A phenylalanine on a strand near the start of the chain is the most distinctive residue of this site, an aromatic ring among many polar and charged side chains. It belongs to our target, a RelE/StbE replicon stabilization toxin from a Candidatus Saccharibacteria bacterium.

The target sequence: MKAKLVFTKKAQKELGRLDAQTRKRIAIKLQYYLEQEKPLEHARPLVHSSLGSFRFRVGHYRIAFDKEGSKYVVVSVIHRKNAYKK

The binder is a nanobody of 122 residues, numbered sequentially rather than by an antibody scheme.

The starting sequence: QVQLVESGGGSAQPGGSLRLSCAVSGSDFLIYYIGWFRQAPGKQRELVARISYAAGRTNYADSVKGRFTISRDNGWNTVYLQSNSLKPEDSAVYYCNVKLQNLLTSDEYDYWGQGTQVTVSS

The two are predicted to dock like this:
Amino acid sequence: MKAKLVFTKKAQKELGRLDAQTRKRIAIKLQYYLEQEKPLEHARPLVHSSLGSFRFRVGHYRIAFDKEGSKYVVVSVIHRKNAYKK
Amino acid sequence: QVQLVESGGGSAQPGGSLRLSCAVSGSDFLIYYIGWFRQAPGKQRELVARISYAAGRTNYADSVKGRFTISRDNGWNTVYLQSNSLKPEDSAVYYCNVKLQNLLTSDEYDYWGQGTQVTVSS
């Protein structure tokens, strides 16, 4: 079963605030990870995080997501400078 | 909006070569696959070759394996089908096909080119 990339409304808004070239770069890299045999090997588990269970890294951006079966649900897209704010 | 520009069709002798190209332009879309289908008169449209856009994984029809090669440029804007050792059976209209997703809505779409004729003389 092929992995599917899905964005929450919050993640869609965060992507919409980025310039088009940056959005494209992030999307391509996320799809590249999902096309691998074991996509989660490219992700870092997040412990005790309200931002999701896993994180991909794309350049200066951190992409938090949850896995629901074959779906990878992106819940936030943030610049690494803002990743530690509470 | 996505736009497709196809080129490279025409006539060849048996054993000859043609290089088809499909240039894809637009913003805010994630391209999953780009490839070619072909349709000869009186036949159904069939897959020839397809490449996944992000990872570059390829898929070929058995009838073209070893003769056709699909590839993409470094800029990720154009996909090529290098068609070698052409046979009269390869004569058809070749259609570029792009499967993509809108990044801001997650809607999925298929786009088809207008088609380019490839004719291999017998």
């Amino acid at each position: 079963m092929k992995a599917k990339l899905v964005f929450t409304k919050k993640a869609q808004k965060e992507l919409g605030r980025l310039d088009a070239q940056t959005r494209k770069r992030i999307a391509i890299k996320l799809q590249y990870y999902l096309e691998q045999e074991k996509p989660l090997e490219h992700a870092r588990p997040l412990v005790h995080s309200s931002l999701g269970s896993f994180r991909f890294r794309v350049g200066h951006y951190r992409i938090a997501f949850d896995k629901e079966g074959s779906k990878y649900v992106v819940v936030s897209v943030i610049h690494r400078k803002n990743a530690y704010k509470k | 909006q996505v736009q497709l520009v196809e080129s490279g069709g025409g006539s060849a002798q048996p054993g000859g070569s043609l290089r088809l190209s499909c240039a894809v332009s637009g913003s805010d879309f994630l391209i999953y696959y780009i490839g070619w289908f072909r349709q000869a008169p009186g036949k159904q449209r069939e897959l020839v070759a397809r490449i996944s856009y992000a990872a570059g994984r390829t898929n070929y029809a058995d009838s073209v394996k070893g003769r056709f090669t699909i590839s993409r440029d470094n800029g990720w804007n154009t996909v090529y089908l290098q068609s070698n050792s052409l046979k009269p059976e390869d004569s058809a209209v070749y259609y570029c096909n792009v499967k993509l997703q809108n990044l801001l809505t997650s809607d999925e779409y298929d786009y088809w080119g207008q088609g380019t004729q490839v004719t291999v003389s017998s």

Every structure and every change in binding here is computed, and none is measured. Each mutant is built on the best design so far, the current lead, and compared with it. We begin with a nanobody that cannot be placed on the target with confidence.

In the p.Leu104His mutant, predicted recognition of the target is poorer. The replacement puts a polar ring where CDR3 had an aliphatic side chain. Neither version docks reliably, so no contact explains the decline, and we keep the starting sequence.

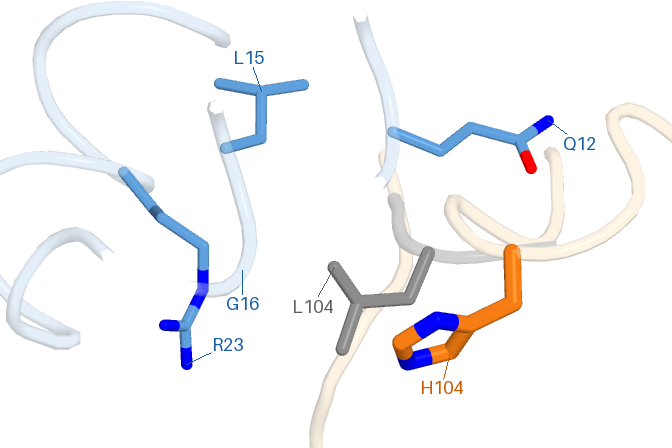
Close-up of p.Leu104His near target Gln12, Leu15, Gly16 and Arg23, with the old side chain gray, the new one orange and target residues blue. Throughout, dashed lines are the polar contacts of just the one model drawn; the text goes by what most predictions agree on, which may be fewer bonds.

Together, p.Tyr32Asp and p.Arg57His are predicted to be binding-neutral. CDR1 exchanges an aromatic ring for an acid, and CDR2 gives up a positive charge. The binding position remains uncertain, so this says little about either residue. Neither replacement is kept.

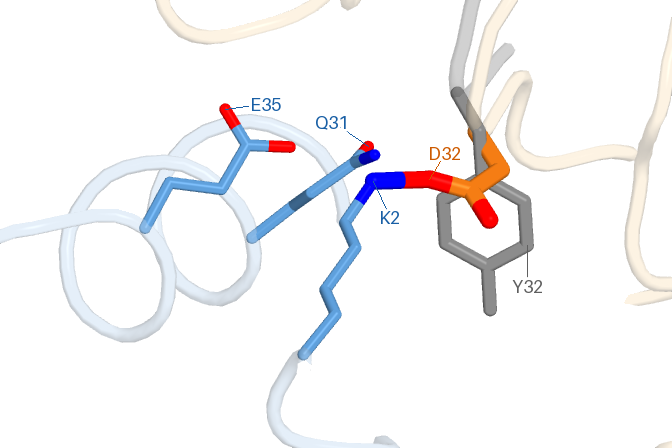
Close-up of p.Tyr32Asp with target Lys2, Gln31 and Glu35.

One would expect the mutant carrying p.Leu30Phe and p.Gly56Asp to bind more weakly than the current lead. It adds bulk to CDR1 and replaces a flexible CDR2 glycine with an acid. Without a trustworthy complex we cannot say which matters, and both are dropped.

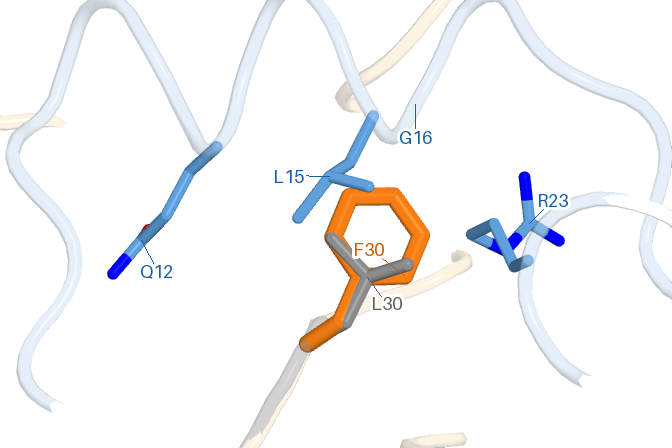
Close-up of p.Leu30Phe with target Gln12, Leu15, Gly16 and Arg23, the old binder laid onto the new pose.

Between the current lead and the p.Ala54Ser mutant, the model favors neither as a binder. The added hydroxyl in CDR2 leaves the docking just as unsettled, and the alanine stays.

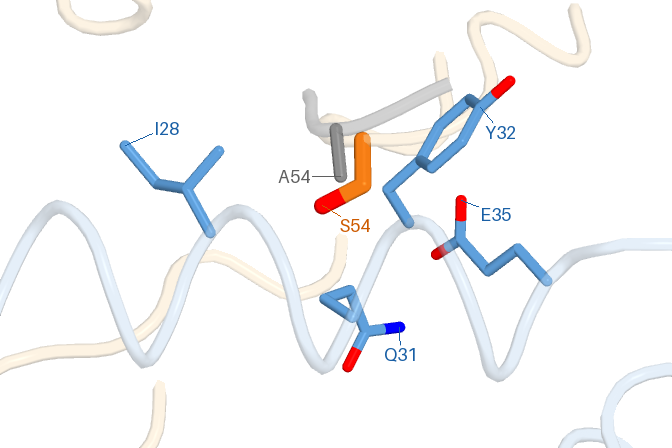
Close-up of p.Ala54Ser with target Ile28, Gln31, Tyr32 and Glu35.

With p.Tyr32Asn and p.Leu104Phe, computed recognition of the target is about unchanged. CDR1 loses a ring and CDR3 gains one, but there is still no dependable interface to inspect. We continue from the starting sequence.

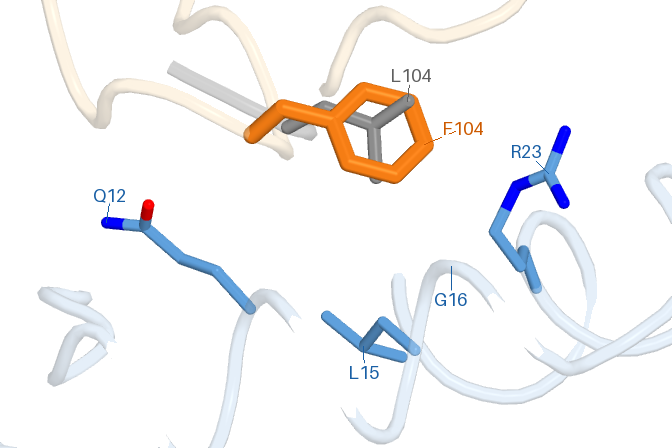
Close-up of p.Leu104Phe with target Gln12, Leu15, Gly16 and Arg23.

The pair p.Leu104Phe and p.Thr105Ser is a predicted gain for binding. A well-defined complex now appears. Binder Phe104 lies against target Gln12, Gly16 and Arg23, with a backbone hydrogen bond to Gln12, while binder Ser105 only grazes Gln12. A glycine leaves an open patch on a helix, which plausibly suits a flat ring. Be careful with the credit, though: Phe104 brought no gain alongside p.Tyr32Asn, and neither replacement is tested alone. Both enter the current lead.

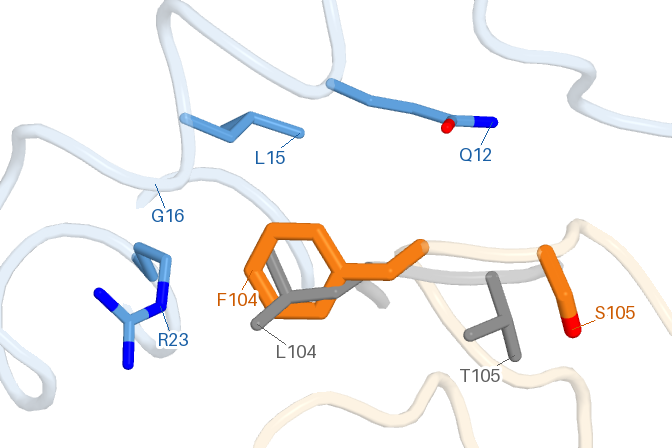
Close-up of p.Leu104Phe and p.Thr105Ser with target Gln12, Leu15, Gly16 and Arg23.

We would expect the mutant with p.Phe104Gly and p.Ser106Arg to bind much more weakly than the current lead. Glycine removes the ring that lay on the target helix, and a long, charged arginine displaces the serine that hydrogen-bonded to the backbone of target Phe7. The complex is no longer well defined. Either change could be responsible, and both are discarded.

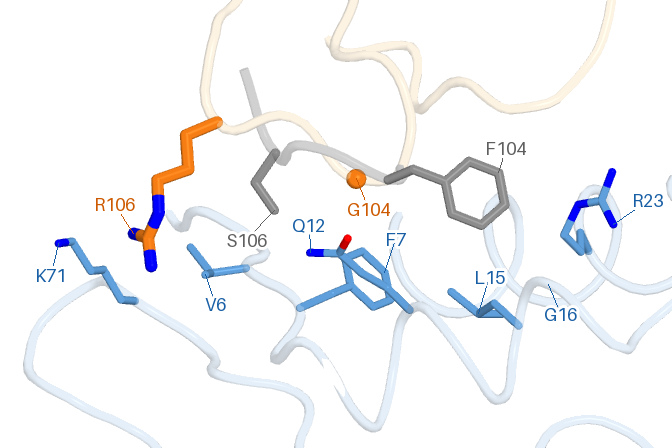
Close-up of p.Phe104Gly and p.Ser106Arg with target Val6, Phe7, Gln12, Gly16 and Arg23.

Of the current lead and the p.Ser106Asn mutant, the better predicted binder is the mutant, by a wide margin. Asparagine preserves the hydrogen bond to the backbone of target Phe7 and also rests against target Val6. The likely lesson is that a slightly longer polar side chain can both bond to a strand and cover its surface. Elsewhere, binder Tyr53 meets target Ile28 and binder Leu103 meets target Arg23, while hydrogen bonds from binder Ile31 to target Gln31 and binder Tyr33 to target Lys2 disappear. Asn106 is carried forward.

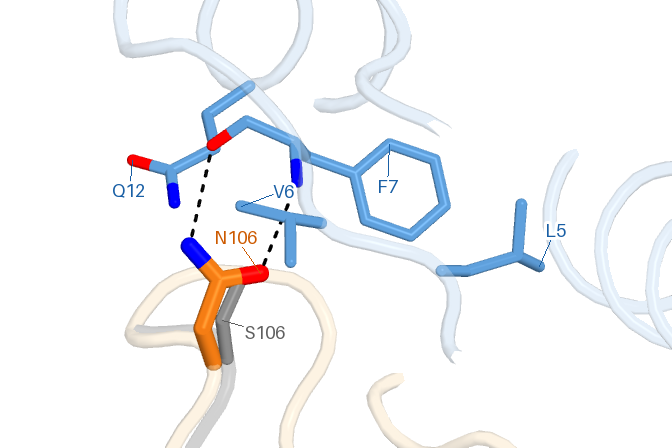
Close-up of p.Ser106Asn with target Leu5, Val6, Phe7 and Gln12.

In the p.Tyr32Leu mutant, modelled recognition of the target is better. Old and new CDR1 side chains both lean on target Gln31, so that contact does not explain the gain. Binder Leu30 trades target Leu5 for Ile28, binder Trp76 leaves Ile28, and binder Phe104 loses its backbone hydrogen bond to target Gln12. Perhaps the smaller residue lets the loop settle more comfortably on the helix. Leu32 joins the current lead.

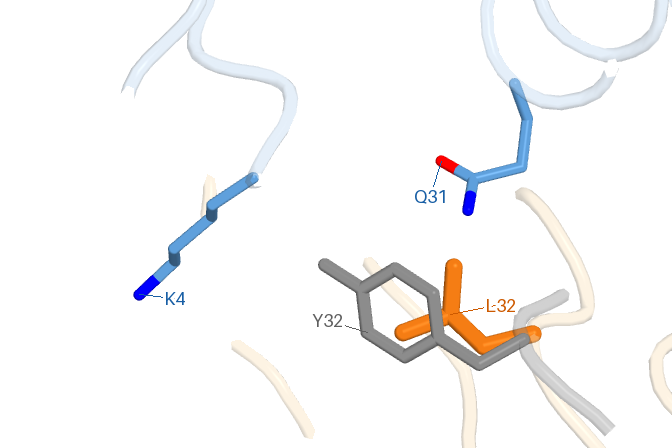
Close-up of p.Tyr32Leu with target Lys4 and Gln31.

Combining p.Phe104Asp with p.Asn106Ile is a predicted loss for binding. The ring had covered target Gln12, Leu15, Gly16 and Arg23, whereas aspartate merely brushes Val6, Phe7 and Gln12. Isoleucine has no polar group for the backbone of target Phe7 and ends up against Lys4 and Lys71. The nanobody shifts, breaking the salt bridge between binder Asp28 and target Arg23 and moving binder Leu30 from target Ala27 and Ile28 to Leu5 and Phe7. These new contacts apparently do not make up for the old, and we keep neither replacement.

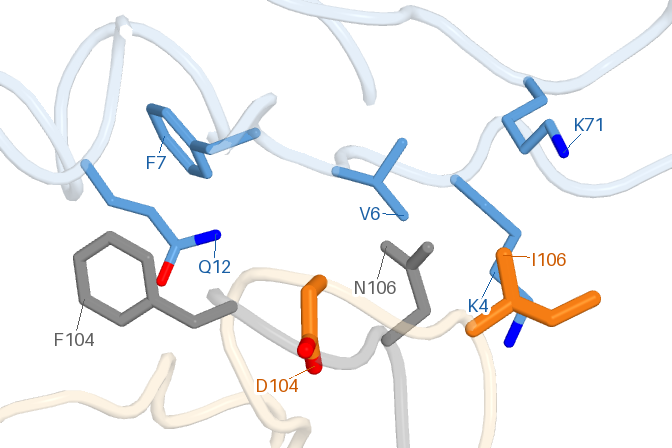
Close-up of p.Phe104Asp and p.Asn106Ile with target Lys4, Val6, Phe7, Gln12 and Lys71, the old binder laid onto the new pose.

The mutant bearing p.Arg57Lys and p.Gln101Met is expected to bind more tightly than the current lead. In CDR2, lysine retains arginine's hydrogen bond to the backbone of target Glu35. In CDR3, glutamine's hydrogen bond to the backbone of target Leu5 gives way to methionine lying against Phe7, and a flexible, sulfur-containing side chain is generally a good partner for an aromatic ring. Binder Ser27 gains a backbone hydrogen bond to target Lys24 and binder Phe104 recovers its bond to target Gln12, though binder Leu30 leaves target Gln31. The gain belongs to the pair, and both are kept.

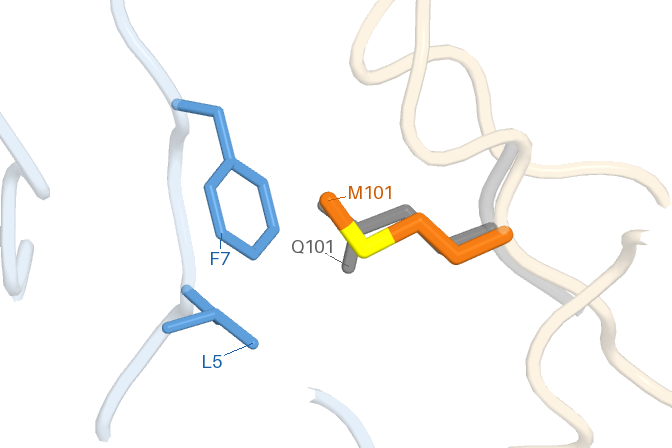
Close-up of p.Gln101Met with target Leu5 and Phe7.

Comparing the current lead with the mutant carrying p.Leu32Tyr and p.Asn106Ser, the better predicted binder is the lead, by far. Both replacements restore starting residues. Binder Tyr32 still touches target Gln31, and binder Ser106 still bonds to the backbone of target Phe7, but asparagine's packing against Val6 and Phe7 is gone. Binder Ser27 loses its bond to target Lys24, while binder Asn77 forms one there and binder Leu30 returns to target Gln31. Both reversions are dropped.

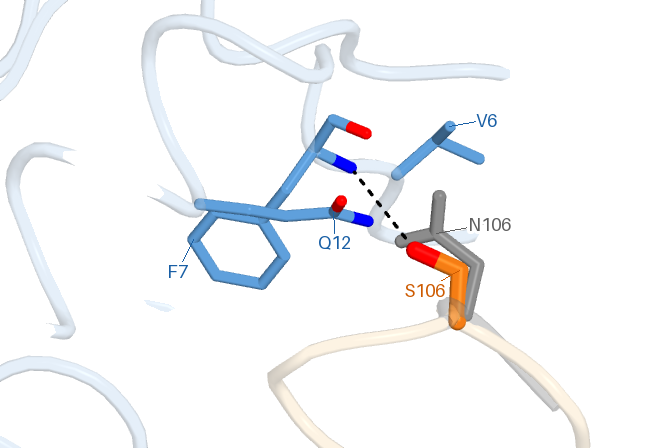
Close-up of p.Asn106Ser with target Val6, Phe7 and Gln12.

With p.Ser52Arg and p.Asn106Val, predicted recognition of the target is far poorer. Binder Ser52 had hydrogen-bonded to target Glu35, and although arginine complements that charge, it may be too long for the space. Valine's side chain cannot hydrogen-bond to the backbone of target Phe7. The nanobody no longer has a reliable placement, we cannot divide the blame, and the current lead stands.

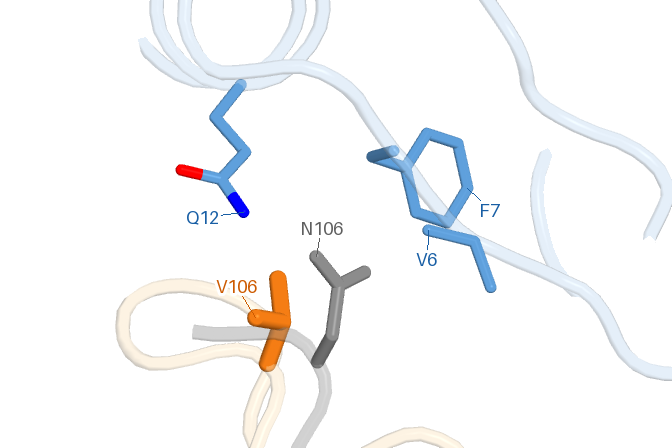
Close-up of p.Asn106Val with target Val6, Phe7 and Gln12, the mutant laid onto the earlier design's pose.

On its own, p.Asn106Ser is a large predicted loss for binding. Serine again keeps the backbone hydrogen bond without the packing on target Val6 and Phe7. Binder Ser27 loses target Lys24 and binder Phe104 loses target Leu15, while binder Leu30 picks up target Gln31 and binder Met101 picks up target Leu5. This single replacement suggests that the hydrogen bond is not enough, and it could by itself account for the decline of the double reversion. Asn106 stays.

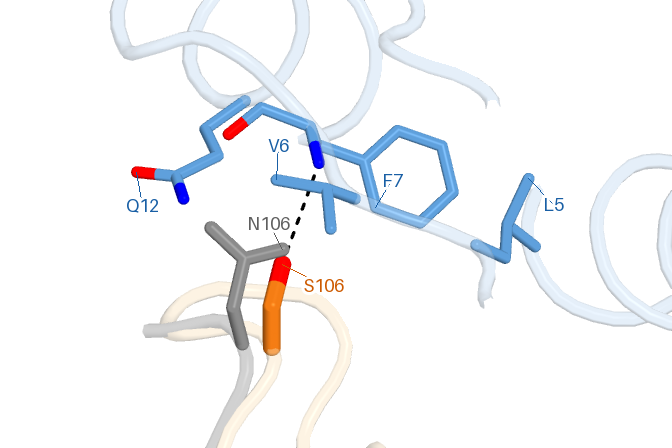
Close-up of p.Asn106Ser with target Leu5, Val6, Phe7 and Gln12.

One would expect the mutant with p.Asp28Arg and p.Ala55Ser to bind about as tightly as the current lead. Reversing the CDR1 charge removes the salt bridge to target Arg23, the new arginine finds no lasting partner, and binder Ser27 loses its bond to target Lys24. In CDR2, serine sits against target Tyr32 and Glu35 as alanine did, with a hydrogen bond to Glu35 in place of alanine's backbone bond. Either the salt bridge contributes little or the serine offsets its loss. Neither replacement is adopted.

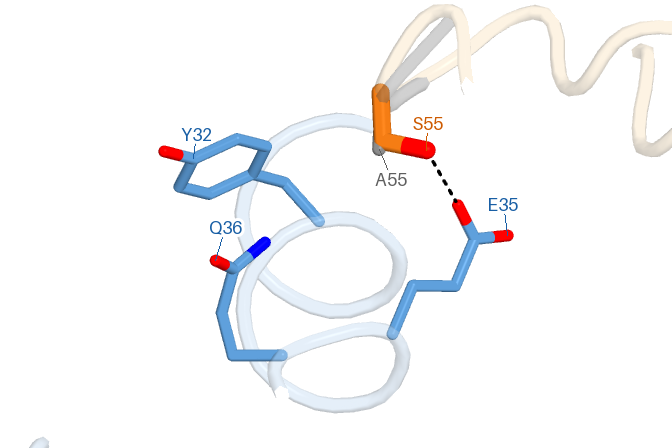
Close-up of p.Ala55Ser with target Tyr32, Glu35 and Gln36.

Between the current lead and the mutant with p.Ala54Thr and p.Ala55Arg, the model strongly prefers the lead as a binder. These CDR2 alanines had nestled against target Gln31, Tyr32 and Glu35. Threonine instead touches target Lys2 and Ala3, while arginine lies against Glu37 and makes a backbone-to-backbone hydrogen bond with Glu35. Binder Ser52 loses target Glu35, binder Ser27 loses target Lys24, and binder Leu30 takes over from Leu32 at target Gln31. The added bulk probably keeps the loop from sitting close to the helix, and both replacements are rejected.

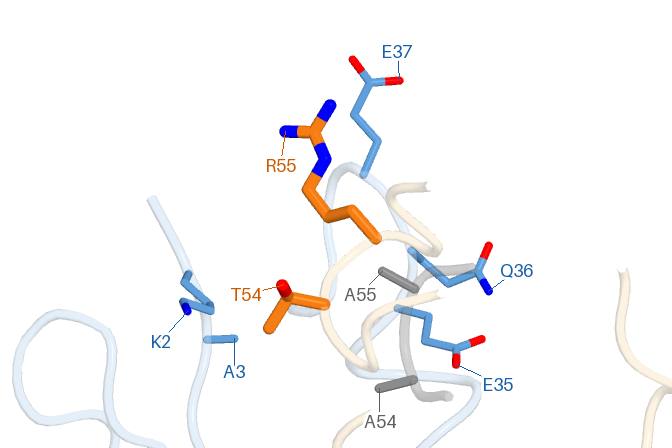
Close-up of p.Ala54Thr and p.Ala55Arg with target Lys2, Ala3, Glu35, Gln36 and Glu37, the old binder laid onto the new pose.

The best design overall therefore carries p.Tyr32Leu, p.Arg57Lys, p.Gln101Met, p.Leu104Phe, p.Thr105Ser and p.Ser106Asn. It is predicted to bind far better than the starting nanobody, with a confidently modelled interface.

The final sequence: QVQLVESGGGSAQPGGSLRLSCAVSGSDFLILYIGWFRQAPGKQRELVARISYAAGKTNYADSVKGRFTISRDNGWNTVYLQSNSLKPEDSAVYYCNVKLMNLFSNDEYDYWGQGTQVTVSS

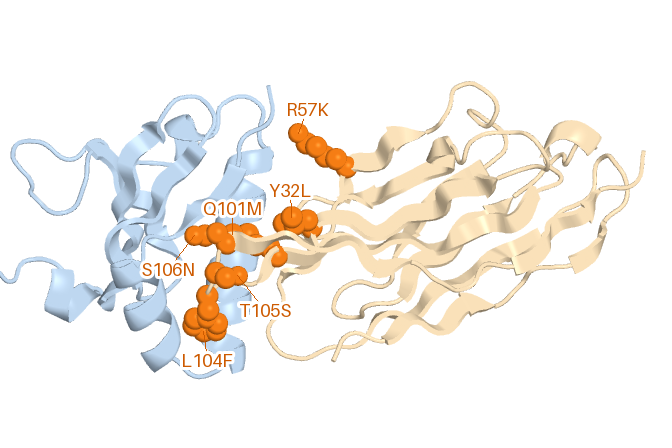
The whole final complex, with the target pale blue, the binder pale orange and side chains that differ from the start shown as orange spheres.

What does this target want? The predictions favor a CDR3 that engages both the strand around target Phe7 and the neighboring helices. The firmest evidence is for asparagine at binder position 106, which bonds to the Phe7 backbone while packing against Val6 and Phe7. With less direct support, they favor an aromatic ring at binder position 104, over target Gln12, Leu15, Gly16 and Arg23, and hydrophobic side chains at binder positions 101 and 103 against target Phe7.

Along the helix running from target Arg23 to Glu35, the predictions favor leucine over tyrosine at binder position 32, small residues at binder positions 54 and 55, and hydrogen-bond donors for Glu35, such as binder Ser52 and Lys57. Binder Leu30 and Tyr53 cover target Ile28, while the salt bridge from binder Asp28 may be dispensable. The clearest thing to avoid is shortening binder Asn106 to serine. On the evidence of paired replacements, the predictions also disfavor arginine or branched hydrophobic residues at that position, removing the ring of binder Phe104, and crowding CDR2 with bulky side chains, even when their charge seems to suit the target.